Target, a nuclease from a Sphingopyxis species: MHDELSAHFTFCHSGGGSNCVVDGDTFWFAGEKYRIADIDTPETHPARCAEEAALGGAATERLQQWLNEGAFSLESAGRDSDRYGRKLRIVTRDGDSVGLLLIGEGLARSWEGRRRPWCAGSS

Starting nanobody (VHH): QVQLQESGGGLVQAGGSLRLSCAASGSISSNYAMTWYRQAPGKQREWVATMLSRGRTTYASSVEGRFTLSRDNAKNTVYLQMNSLKPEDTAVYYCNLATIVNEYWGQGTQVTVSS

A model of the two together, with the target as the first chain:
């Protein structure tokens, strides 16, 4: 198996493009919106504290960099889409998950059945 | 349940080298990330380097070119070769193993780099 998908990814602004990164776990590719399954990254729209803003920005940049480094694959995550129309995928290169990369770098957390807060003292 | 054991820390002169080991035991999924973090007194924990289950590695900019990850799959052990050590590398180094559903930490190993 080898990776066959690629594009030049930019950062999304208000409104979407065909290939752009929204945040550390969400991107547009070929006009479809994808969410990286089974991870959680800090929110950037809006961030709830300075720590979340910094980590969310770093995660967003890291995902954009990773997607632009070469070909990748979109693998099934069980469910195909969420109720908002985002395609749920495990995103890989040479069999290695970008989700696990982001978790290892401290830019994402594994899913523990709920979203965990990123801000100290948050609810 | 996964247990992680770090070893290889110690005292070394600036410019020297150390090799840390992180041995994993227990039931480990086929997809994981093994990561070294470090924490100096009074500072926040800092990411150092990550190896994914198929061998791809990434490094923090502060250590790139000086630190190298390698792995012995038969022993489920990841190594961090630390060369050209500096006093600012002094910290407790922690091994972490993460899967999509779980995260495990070792107890840490002290690295002290004297000038």
């Amino acid at each position: 198996m080898h990776d066959e998908l690629s594009a030049h990814f930019t950062f999304c602004h208000s409104g979407g493009g065909s290939n752009c990164v929204v945040d550390g776990d969400t991107f547009w590719f070929a006009g479809e919106k994808y969410r990286i399954a089974d991870i959680d990254t800090p929110e950037t729209h809006p961030a709830r504290c300075a720590e979340e803003a910094a980590l969310g920005g770093a995660a967003t940049e890291r995902l954009q960099q990773w997607l632009n480094e070469g070909a990748f694959s979109l693998e099934s995550a069980g469910r195909d889409s969420d109720r908002y129309g985002r395609k749920l995928r495990i995103v890989t290169r040479d069999g290695d998950s970008v989700g696990l990369l982001l978790i290892g770098e401290g830019l994402a957390r594994s899913w523990e059945g709920r979203r965990r807060p990123w801000c100290a003292g948050s609810s | 349940q996964v247990q992680l054991q770090e070893s290889g820390g110690g005292l070394v002169q600036a410019g020297g080298s150390l090799r840390l080991s992180c041995a994993a035991s227990g039931s480990i999924s086929s997809n994981y990330a093994m990561t070294w973090y470090r924490q100096a007194p009074g500072k926040q924990r800092e990411w150092v380097a990550t190896m994914l289950s198929r061998g791809r590695t990434t490094y923090a900019s502060s250590v790139e070119g000086r630190f190298t990850l390698s792995r012995d799959n038969a022993k489920n052990t990841v190594y961090l070769q630390m060369n050209s050590l500096k006093p600012e590398d002094t910290a407790v180094y922690y091994c972490n193993l993460a899967t999509i559903v779980n995260e495990y930490w070792g107890q840490g190993t002290q690295v002290t780099v004297s000038s």

The site comprises a helical stretch of the target, including Leu100, Leu101, Gly104 and Glu105, and nearby loops bearing Asp38, Asp94 to Asp96, and Trp111. The binder's CDR1 and framework meet the helix, CDR2 spans the helix and the Asp96 loop, and CDR3 reaches Asp38 and Trp111. Numbering is sequential along each chain, not by an antibody scheme, and residues below are the binder's unless assigned to the target. All structures and binding effects are model predictions, and experiments might show otherwise.

The baseline is the best design so far, initially the starting sequence. In trial 1, Asn31Ser/Ser53Asp/Arg54Trp/Ile100Thr sharply lowers predicted affinity. No reliable complex emerges, so the causes can only be inferred. Arg54 in CDR2 normally hydrogen-bonds to the backbone of target Asp94, and Ile100 in CDR3 rests against target Asp38 and Leu100. The variant removes a positive charge beside an acidic loop, adds a negative one, and makes position 100 more polar.

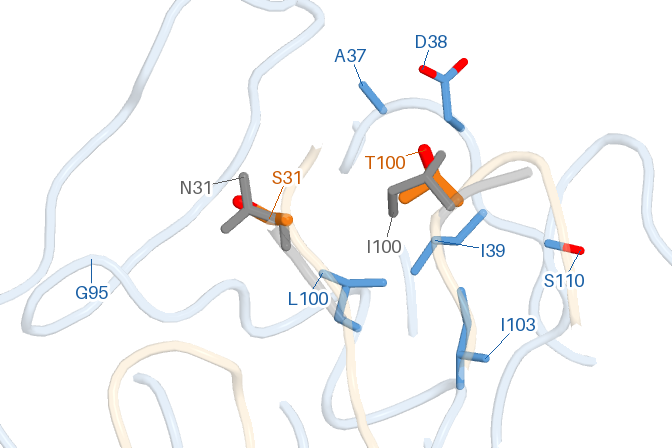
Ile100Thr and Asn31Ser near target Asp38, Gly95 and Leu100, with old side chains gray, new ones orange and target residues blue. Each close-up shows one of several predicted models, with close polar atoms joined by dashes; the description keeps to bonds found in a majority of the models.

In trial 2, the result of Thr58Ser/Val101Thr is poorer predicted binding. Ser58 in CDR2 keeps the hydrogen bond to target Glu105 but, lacking threonine's methyl group, no longer packs against target Leu101. Thr101 in CDR3 stays peripheral, and Arg54 loses its bond to target Asp94. Either loss may contribute.

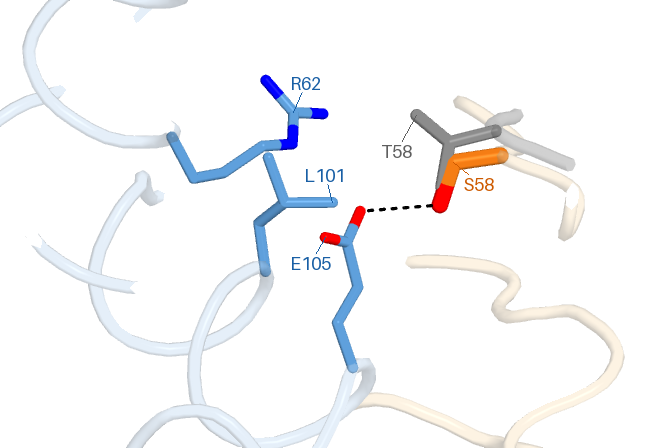
Thr58Ser with target Arg62, Leu101 and Glu105.

Trial 3, Asn31Leu/Thr58Ser, gives a binder predicted to be severely impaired. Its placement on the target is uncertain. Asn31 in CDR1 only grazes target Gly95 and Leu100, and Ser58 was compatible with a defined complex in trial 2, so the contacts do not explain so large a drop.

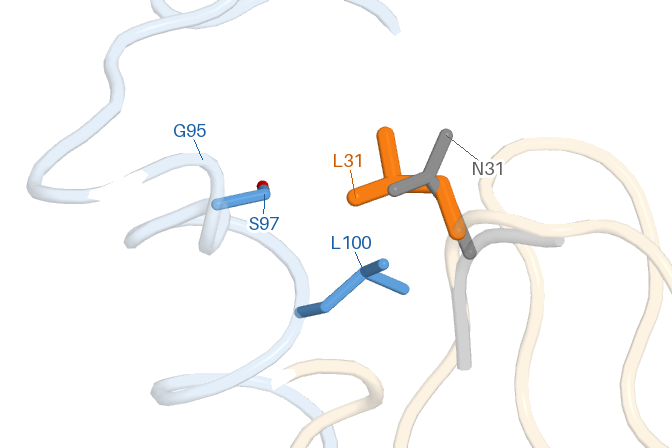
Asn31Leu with target Gly95, Ser97 and Leu100.

With Tyr32Met/Ala33Phe/Thr99Val/Ile100Tyr in trial 4, the modelled association is much weaker than the baseline's. No dependable binding mode is found. Ala33 in CDR1 and Ile100 both lie against target Leu100, and two aromatic rings may crowd that surface. Tyr32 and Thr99 have only marginal contacts to lose.

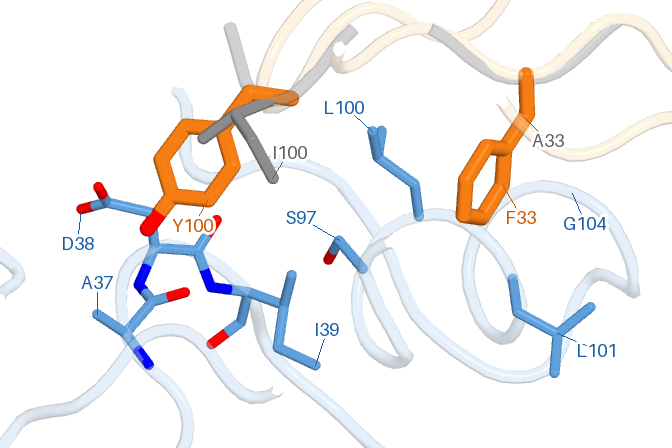
Ile100Tyr and Ala33Phe laid onto the earlier design's pose, with target Asp38, Leu100 and Gly104.

In trial 5, Asn31Leu/Ile100Leu increases predicted affinity. Leu31 packs against target Ser97 and Leu100, where asparagine made only glancing contact. The binder's Leu100 keeps target Leu100 and gains target Ile90, giving up the packing on target Asp38 and a backbone hydrogen bond to target Trp111. Framework Tyr37 gains a bond to the backbone of target Ile103, while Thr35 and Arg54 lose theirs to target Gly104 and Asp94. Better hydrophobic packing plausibly outweighs these losses, although trial 3 shows that Leu31 does not help in every setting. Both replacements enter the baseline.

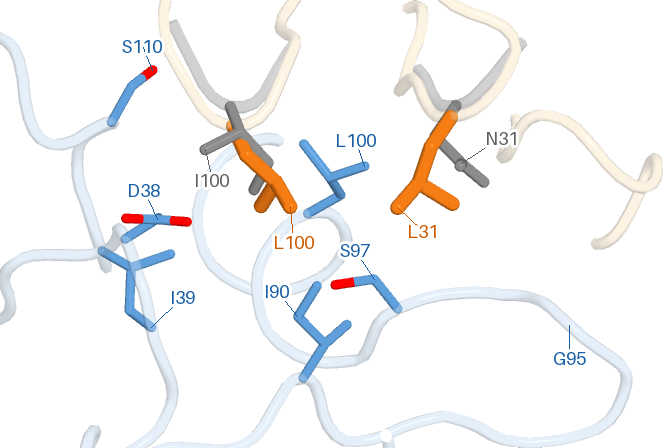
Ile100Leu and Asn31Leu with target Asp38, Ile90, Ser97 and Leu100.

In trial 6, Leu31Tyr/Ala33Leu/Ser53Tyr/Arg56Met makes the binder far less adherent in the prediction. The complex is poorly defined. Ser53 and Arg56 in CDR2 only brush target Asp96 in this baseline, whereas Leu31 and Ala33 sit directly on target Leu100, where larger side chains may not fit.

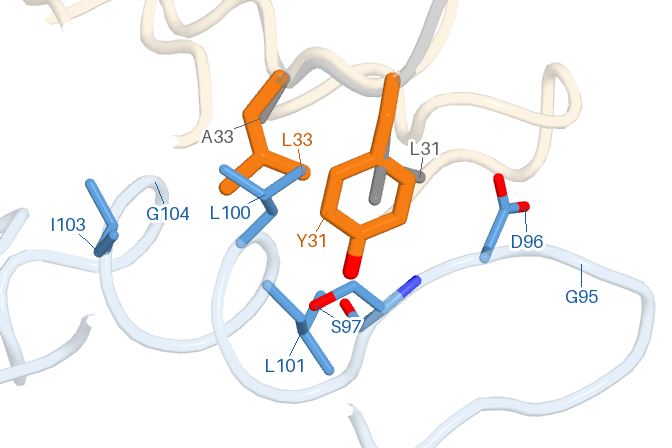
Leu31Tyr and Ala33Leu laid onto the earlier design's pose, with target Ser97, Leu100 and Leu101.

For Ala33Val/Thr35Ser/Arg56Leu/Ala98Leu in trial 7, computed affinity falls steeply. The binder takes up no well-supported position. Ala33 and, more loosely, Ala98 in CDR3 face the target helix, so enlarging them could hold the binder away from it. Serine at 35 may also reduce packing against target Gly104.

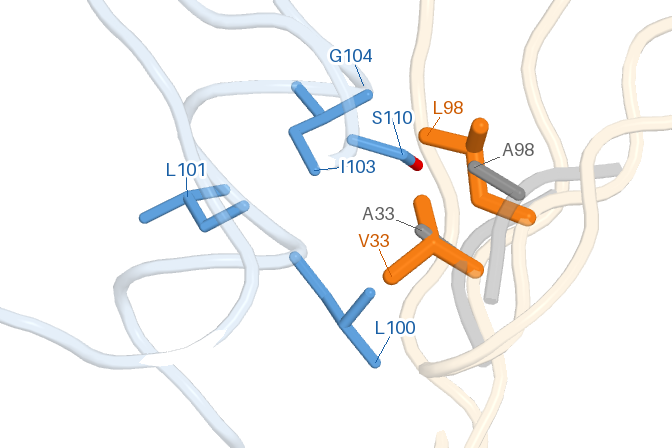
Ala98Leu and Ala33Val with target Leu100, Ile103 and Gly104.

Trial 8, Ala33Gln/Arg54His/Thr58Lys/Glu103Ala, results in much poorer predicted binding. The geometry is unresolved, and every replacement disturbs an existing contact. Glutamine puts a polar group against target Leu100, and histidine alters the packing on target Gly95 and Asp96. The side chains that hydrogen-bond to target Glu105 and Ser110, Thr58 and Glu103 respectively, are both removed.

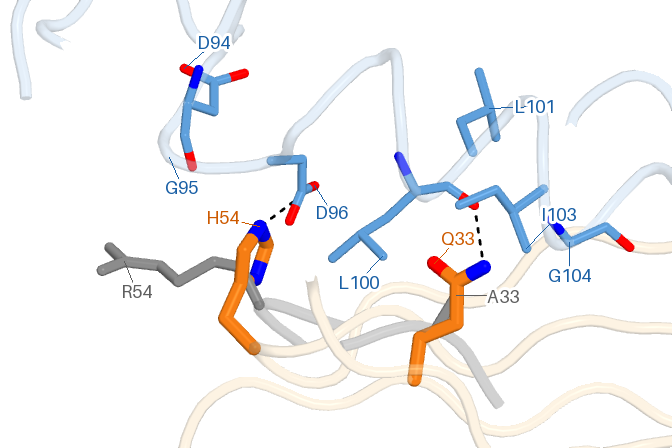
Arg54His and Ala33Gln with target Gly95, Asp96 and Leu100.

The Tyr32Glu/Ser53Asn/Leu100Arg/Asn102Ser variant of trial 9 is predicted to be a greatly impaired binder. No convincing complex forms in the model. Positions 32, 53 and 102 touch the target only lightly, so suspicion falls on Arg100, which brings a charge to the nonpolar patch of target Ile90 and Leu100.

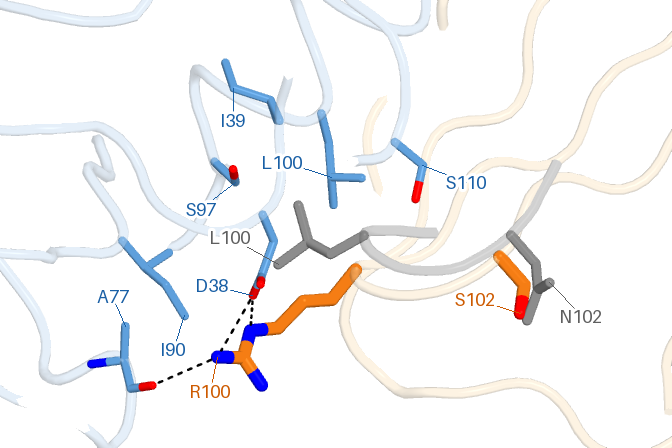
Leu100Arg and Asn102Ser with target Ile90, Leu100 and Ser110.

With Ala98Gly/Leu100Val in trial 10, the expected attachment is far weaker than the baseline's. The binding orientation is unclear. Valine is hydrophobic but may be too short to bridge target Ile90 and Leu100. Glycine removes light contact with target Leu100 and Ile103 and could loosen CDR3.

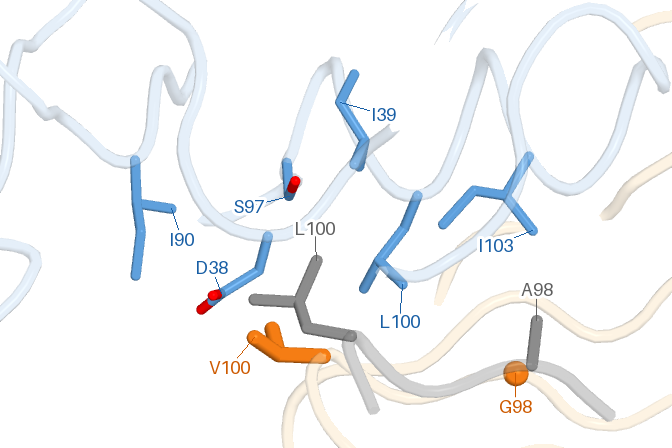
Leu100Val and Ala98Gly with target Ile90, Leu100 and Ile103.

In trial 11, Leu31Asp/Tyr32Asn/Thr58Arg/Leu100Val greatly decreases predicted affinity. No trustworthy structure results. Both leucines flanking target Leu100 are lost, one to a charged residue and one to a shorter one. Arg58 could in principle pair with target Glu105, but may be too long for the space threonine occupies.

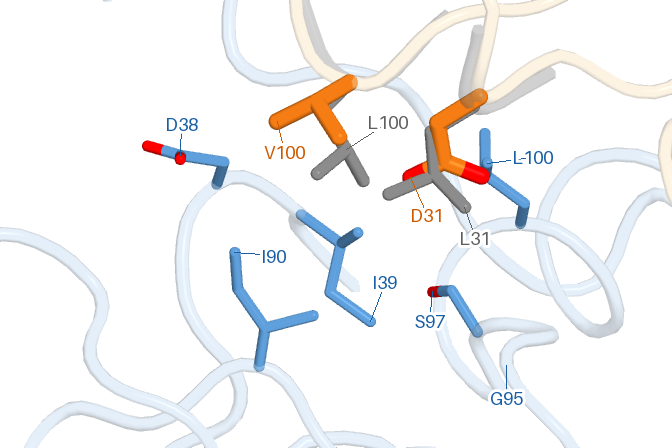
Leu100Val and Leu31Asp laid onto the earlier design's pose, with target Ile90, Ser97 and Leu100.

Leu31Thr/Arg54Tyr/Thr58Ser/Thr99Gly, in trial 12, leaves the binder with a much looser predicted hold. The model cannot place it with confidence. Threonine offers less nonpolar surface to target Leu100, and tyrosine removes the positive charge beside target Asp96. Glycine may also destabilize the CDR3 backbone where Thr99 hydrogen-bonds to target Ser110.

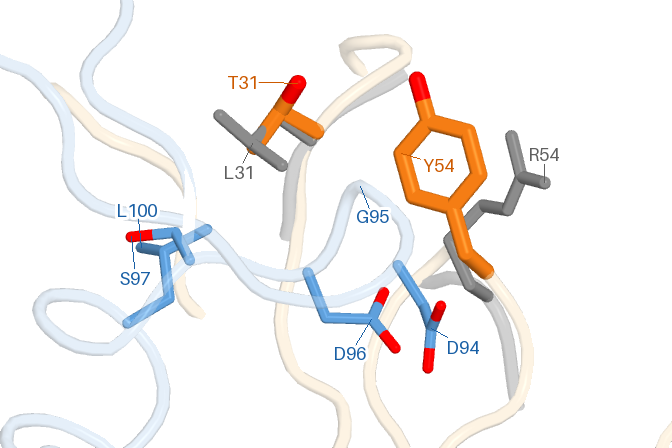
Arg54Tyr and Leu31Thr with target Asp96, Ser97 and Leu100.

For Leu31Ser/Tyr32Arg/Leu100Met/Asn102Leu in trial 13, predicted affinity falls. Ser31 retains only faint contact with target Leu100. Met100 still packs there, but meets target Asp38 and Ile39 in place of Ile90, while Arg32 and Leu102 stay peripheral. Thr35 and Arg54 recover their earlier hydrogen bonds, and Tyr37 loses its bond to target Ile103. This largely undoes the changes of trial 5, suggesting that the leucine packing is worth more than the recovered bonds.

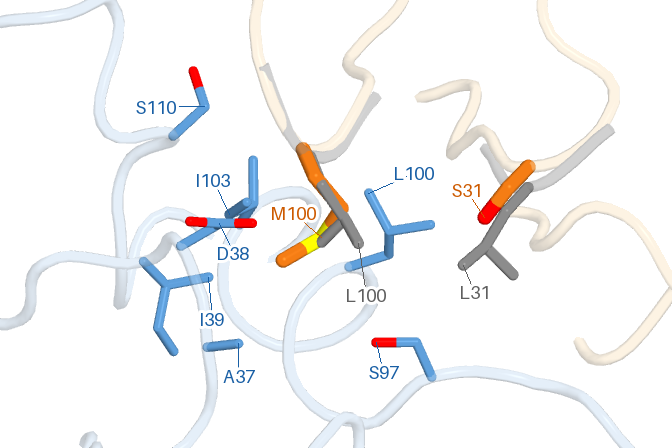
Leu100Met and Leu31Ser with target Asp38, Ile39, Ser97 and Leu100.

In trial 14, Met34Leu/Arg56Phe/Val101Thr/Asn102Arg leaves predicted binding essentially unaffected. Phe56 packs against target Leu101, whereas arginine only skimmed target Glu69 and Asp96. However, Thr58 loses both its own packing on target Leu101 and its hydrogen bond to target Glu105, so gain and loss may cancel. Leu34 makes no steady contact, and Thr101 and Arg102 remain at the rim. The baseline is retained.

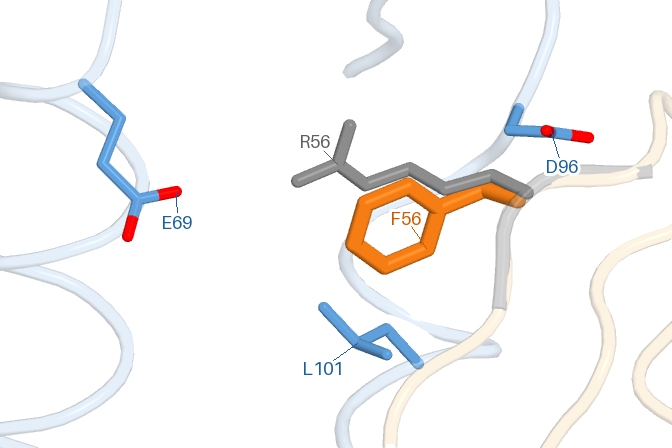
Arg56Phe with target Glu69, Asp96 and Leu101.

Trial 15, Leu31Ile/Glu103Asp, yields a binder predicted to be much worse. Although both replacements are conservative, no clear binding mode survives. Isoleucine branches closer to the backbone and may fit target Ser97 and Leu100 poorly, while aspartate may be too short to reach target Ser110. The two effects cannot be separated.

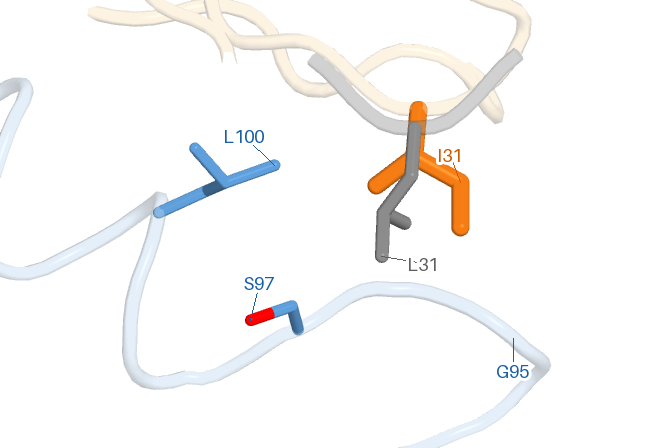
Leu31Ile with target Gly95, Ser97 and Leu100.

With Thr58Arg/Leu100Ile in trial 16, the computed interaction is far weaker than the baseline's. The complex is again indeterminate. Reverting to isoleucine probably forfeits the packing on target Ile90, but the starting design docks with isoleucine at this position. Arg58 is also suspect, since each variant with a long basic residue beside target Leu101 and Glu105 has fared badly.

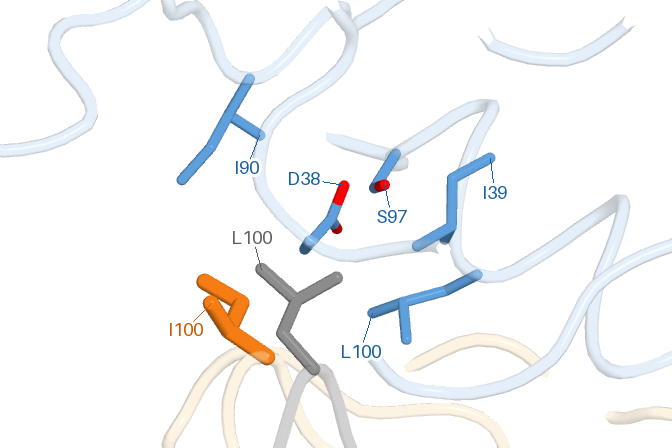
Leu100Ile with target Asp38, Ile90 and Leu100.

In trial 17, Tyr32Leu/Ala33Tyr/Thr50Leu/Ser53Arg strongly decreases predicted affinity. No credible arrangement is obtained. Tyr33 adds bulk against target Leu100, and Leu50 in CDR2 replaces a small polar residue near target Gly104 and Glu105. Crowding along the helix is a plausible cause, consistent with the other enlargements of Ala33.

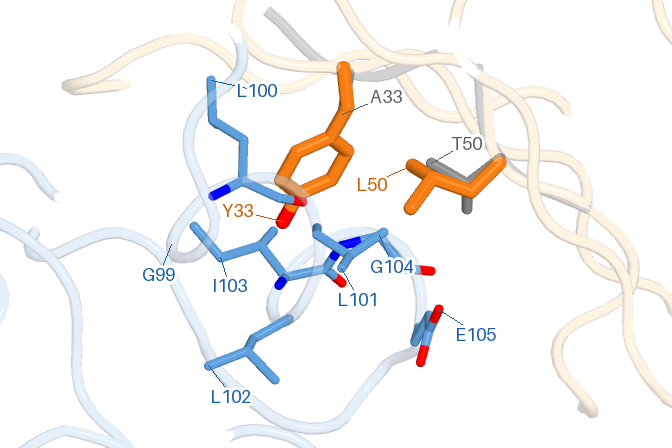
Ala33Tyr and Thr50Leu laid onto the earlier design's pose, with target Leu100, Gly104 and Glu105.

In trial 18, Arg56Phe/Thr57Ile/Thr58Ser/Asn102Arg gives the binder a firmer predicted hold. Phe56 packs against target Leu101, and its backbone hydrogen-bonds to target Asp96. Ser58 gives up threonine's packing on target Leu101 but keeps the bond to target Glu105 that was lost in trial 14. Ile57 has no steady contact, and Arg102 only grazes target Ser110. Phenylalanine may supply the packing that serine lacks, which would explain why Ser58 works here and not earlier, although no variant isolates the pair. All four replacements are carried forward.

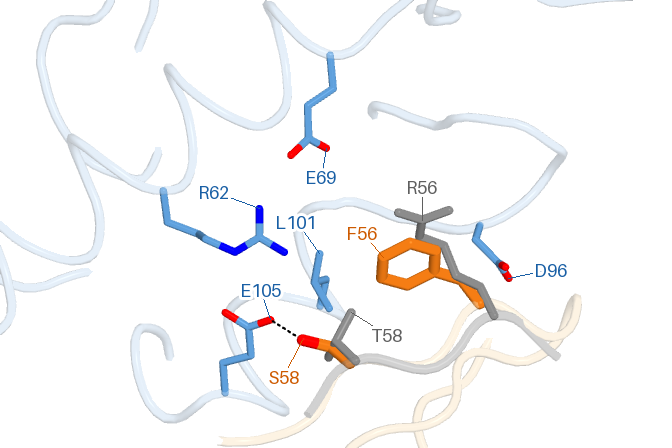
Thr58Ser and Arg56Phe with target Asp96, Leu101 and Glu105.

The best design is that of trial 18, Asn31Leu/Arg56Phe/Thr57Ile/Thr58Ser/Ile100Leu/Asn102Arg relative to the start. Its modelled interface is well defined, and it is predicted to bind far better than the starting nanobody.

Final sequence: QVQLQESGGGLVQAGGSLRLSCAASGSISSLYAMTWYRQAPGKQREWVATMLSRGFISYASSVEGRFTLSRDNAKNTVYLQMNSLKPEDTAVYYCNLATLVREYWGQGTQVTVSS

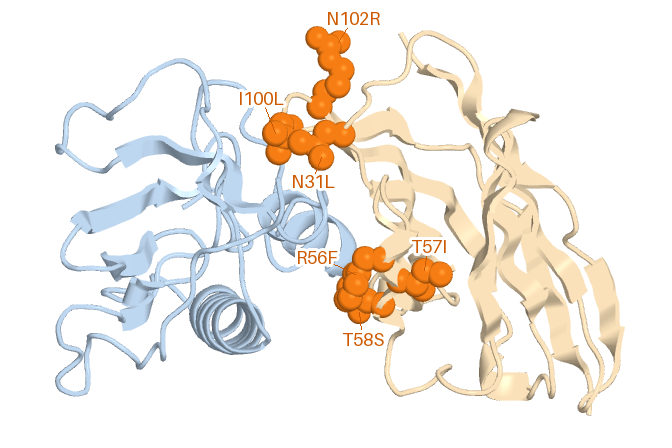
The whole final complex, with the target pale blue, the binder pale orange and side chains that differ from the start as orange spheres.

The predictions favor a binder that surrounds the target's Leu100 and Leu101 with well-fitted nonpolar side chains. These are leucines together at binder positions 31 and 100, the latter reaching target Ile90, along with a small Ala33, Leu52, and Phe56 paired with Ser58. Polar contacts frame this core. Tyr37 and Thr50 bond to the helix backbone at target Gly104, Ser58 bonds to target Glu105, and Trp47 packs against that glutamate. The CDR2 backbone engages target Asp96, with Arg54 lying along that loop, and the Thr99 backbone engages target Ser110.

The predictions disfavor anything larger than alanine at 33, rings at 54, long basic residues at 58, and charged, shorter or beta-branched substitutes for the leucines at 31 and 100. Because every trial combines replacements, these preferences are inferences, and they apply best to the combinations in which they appear.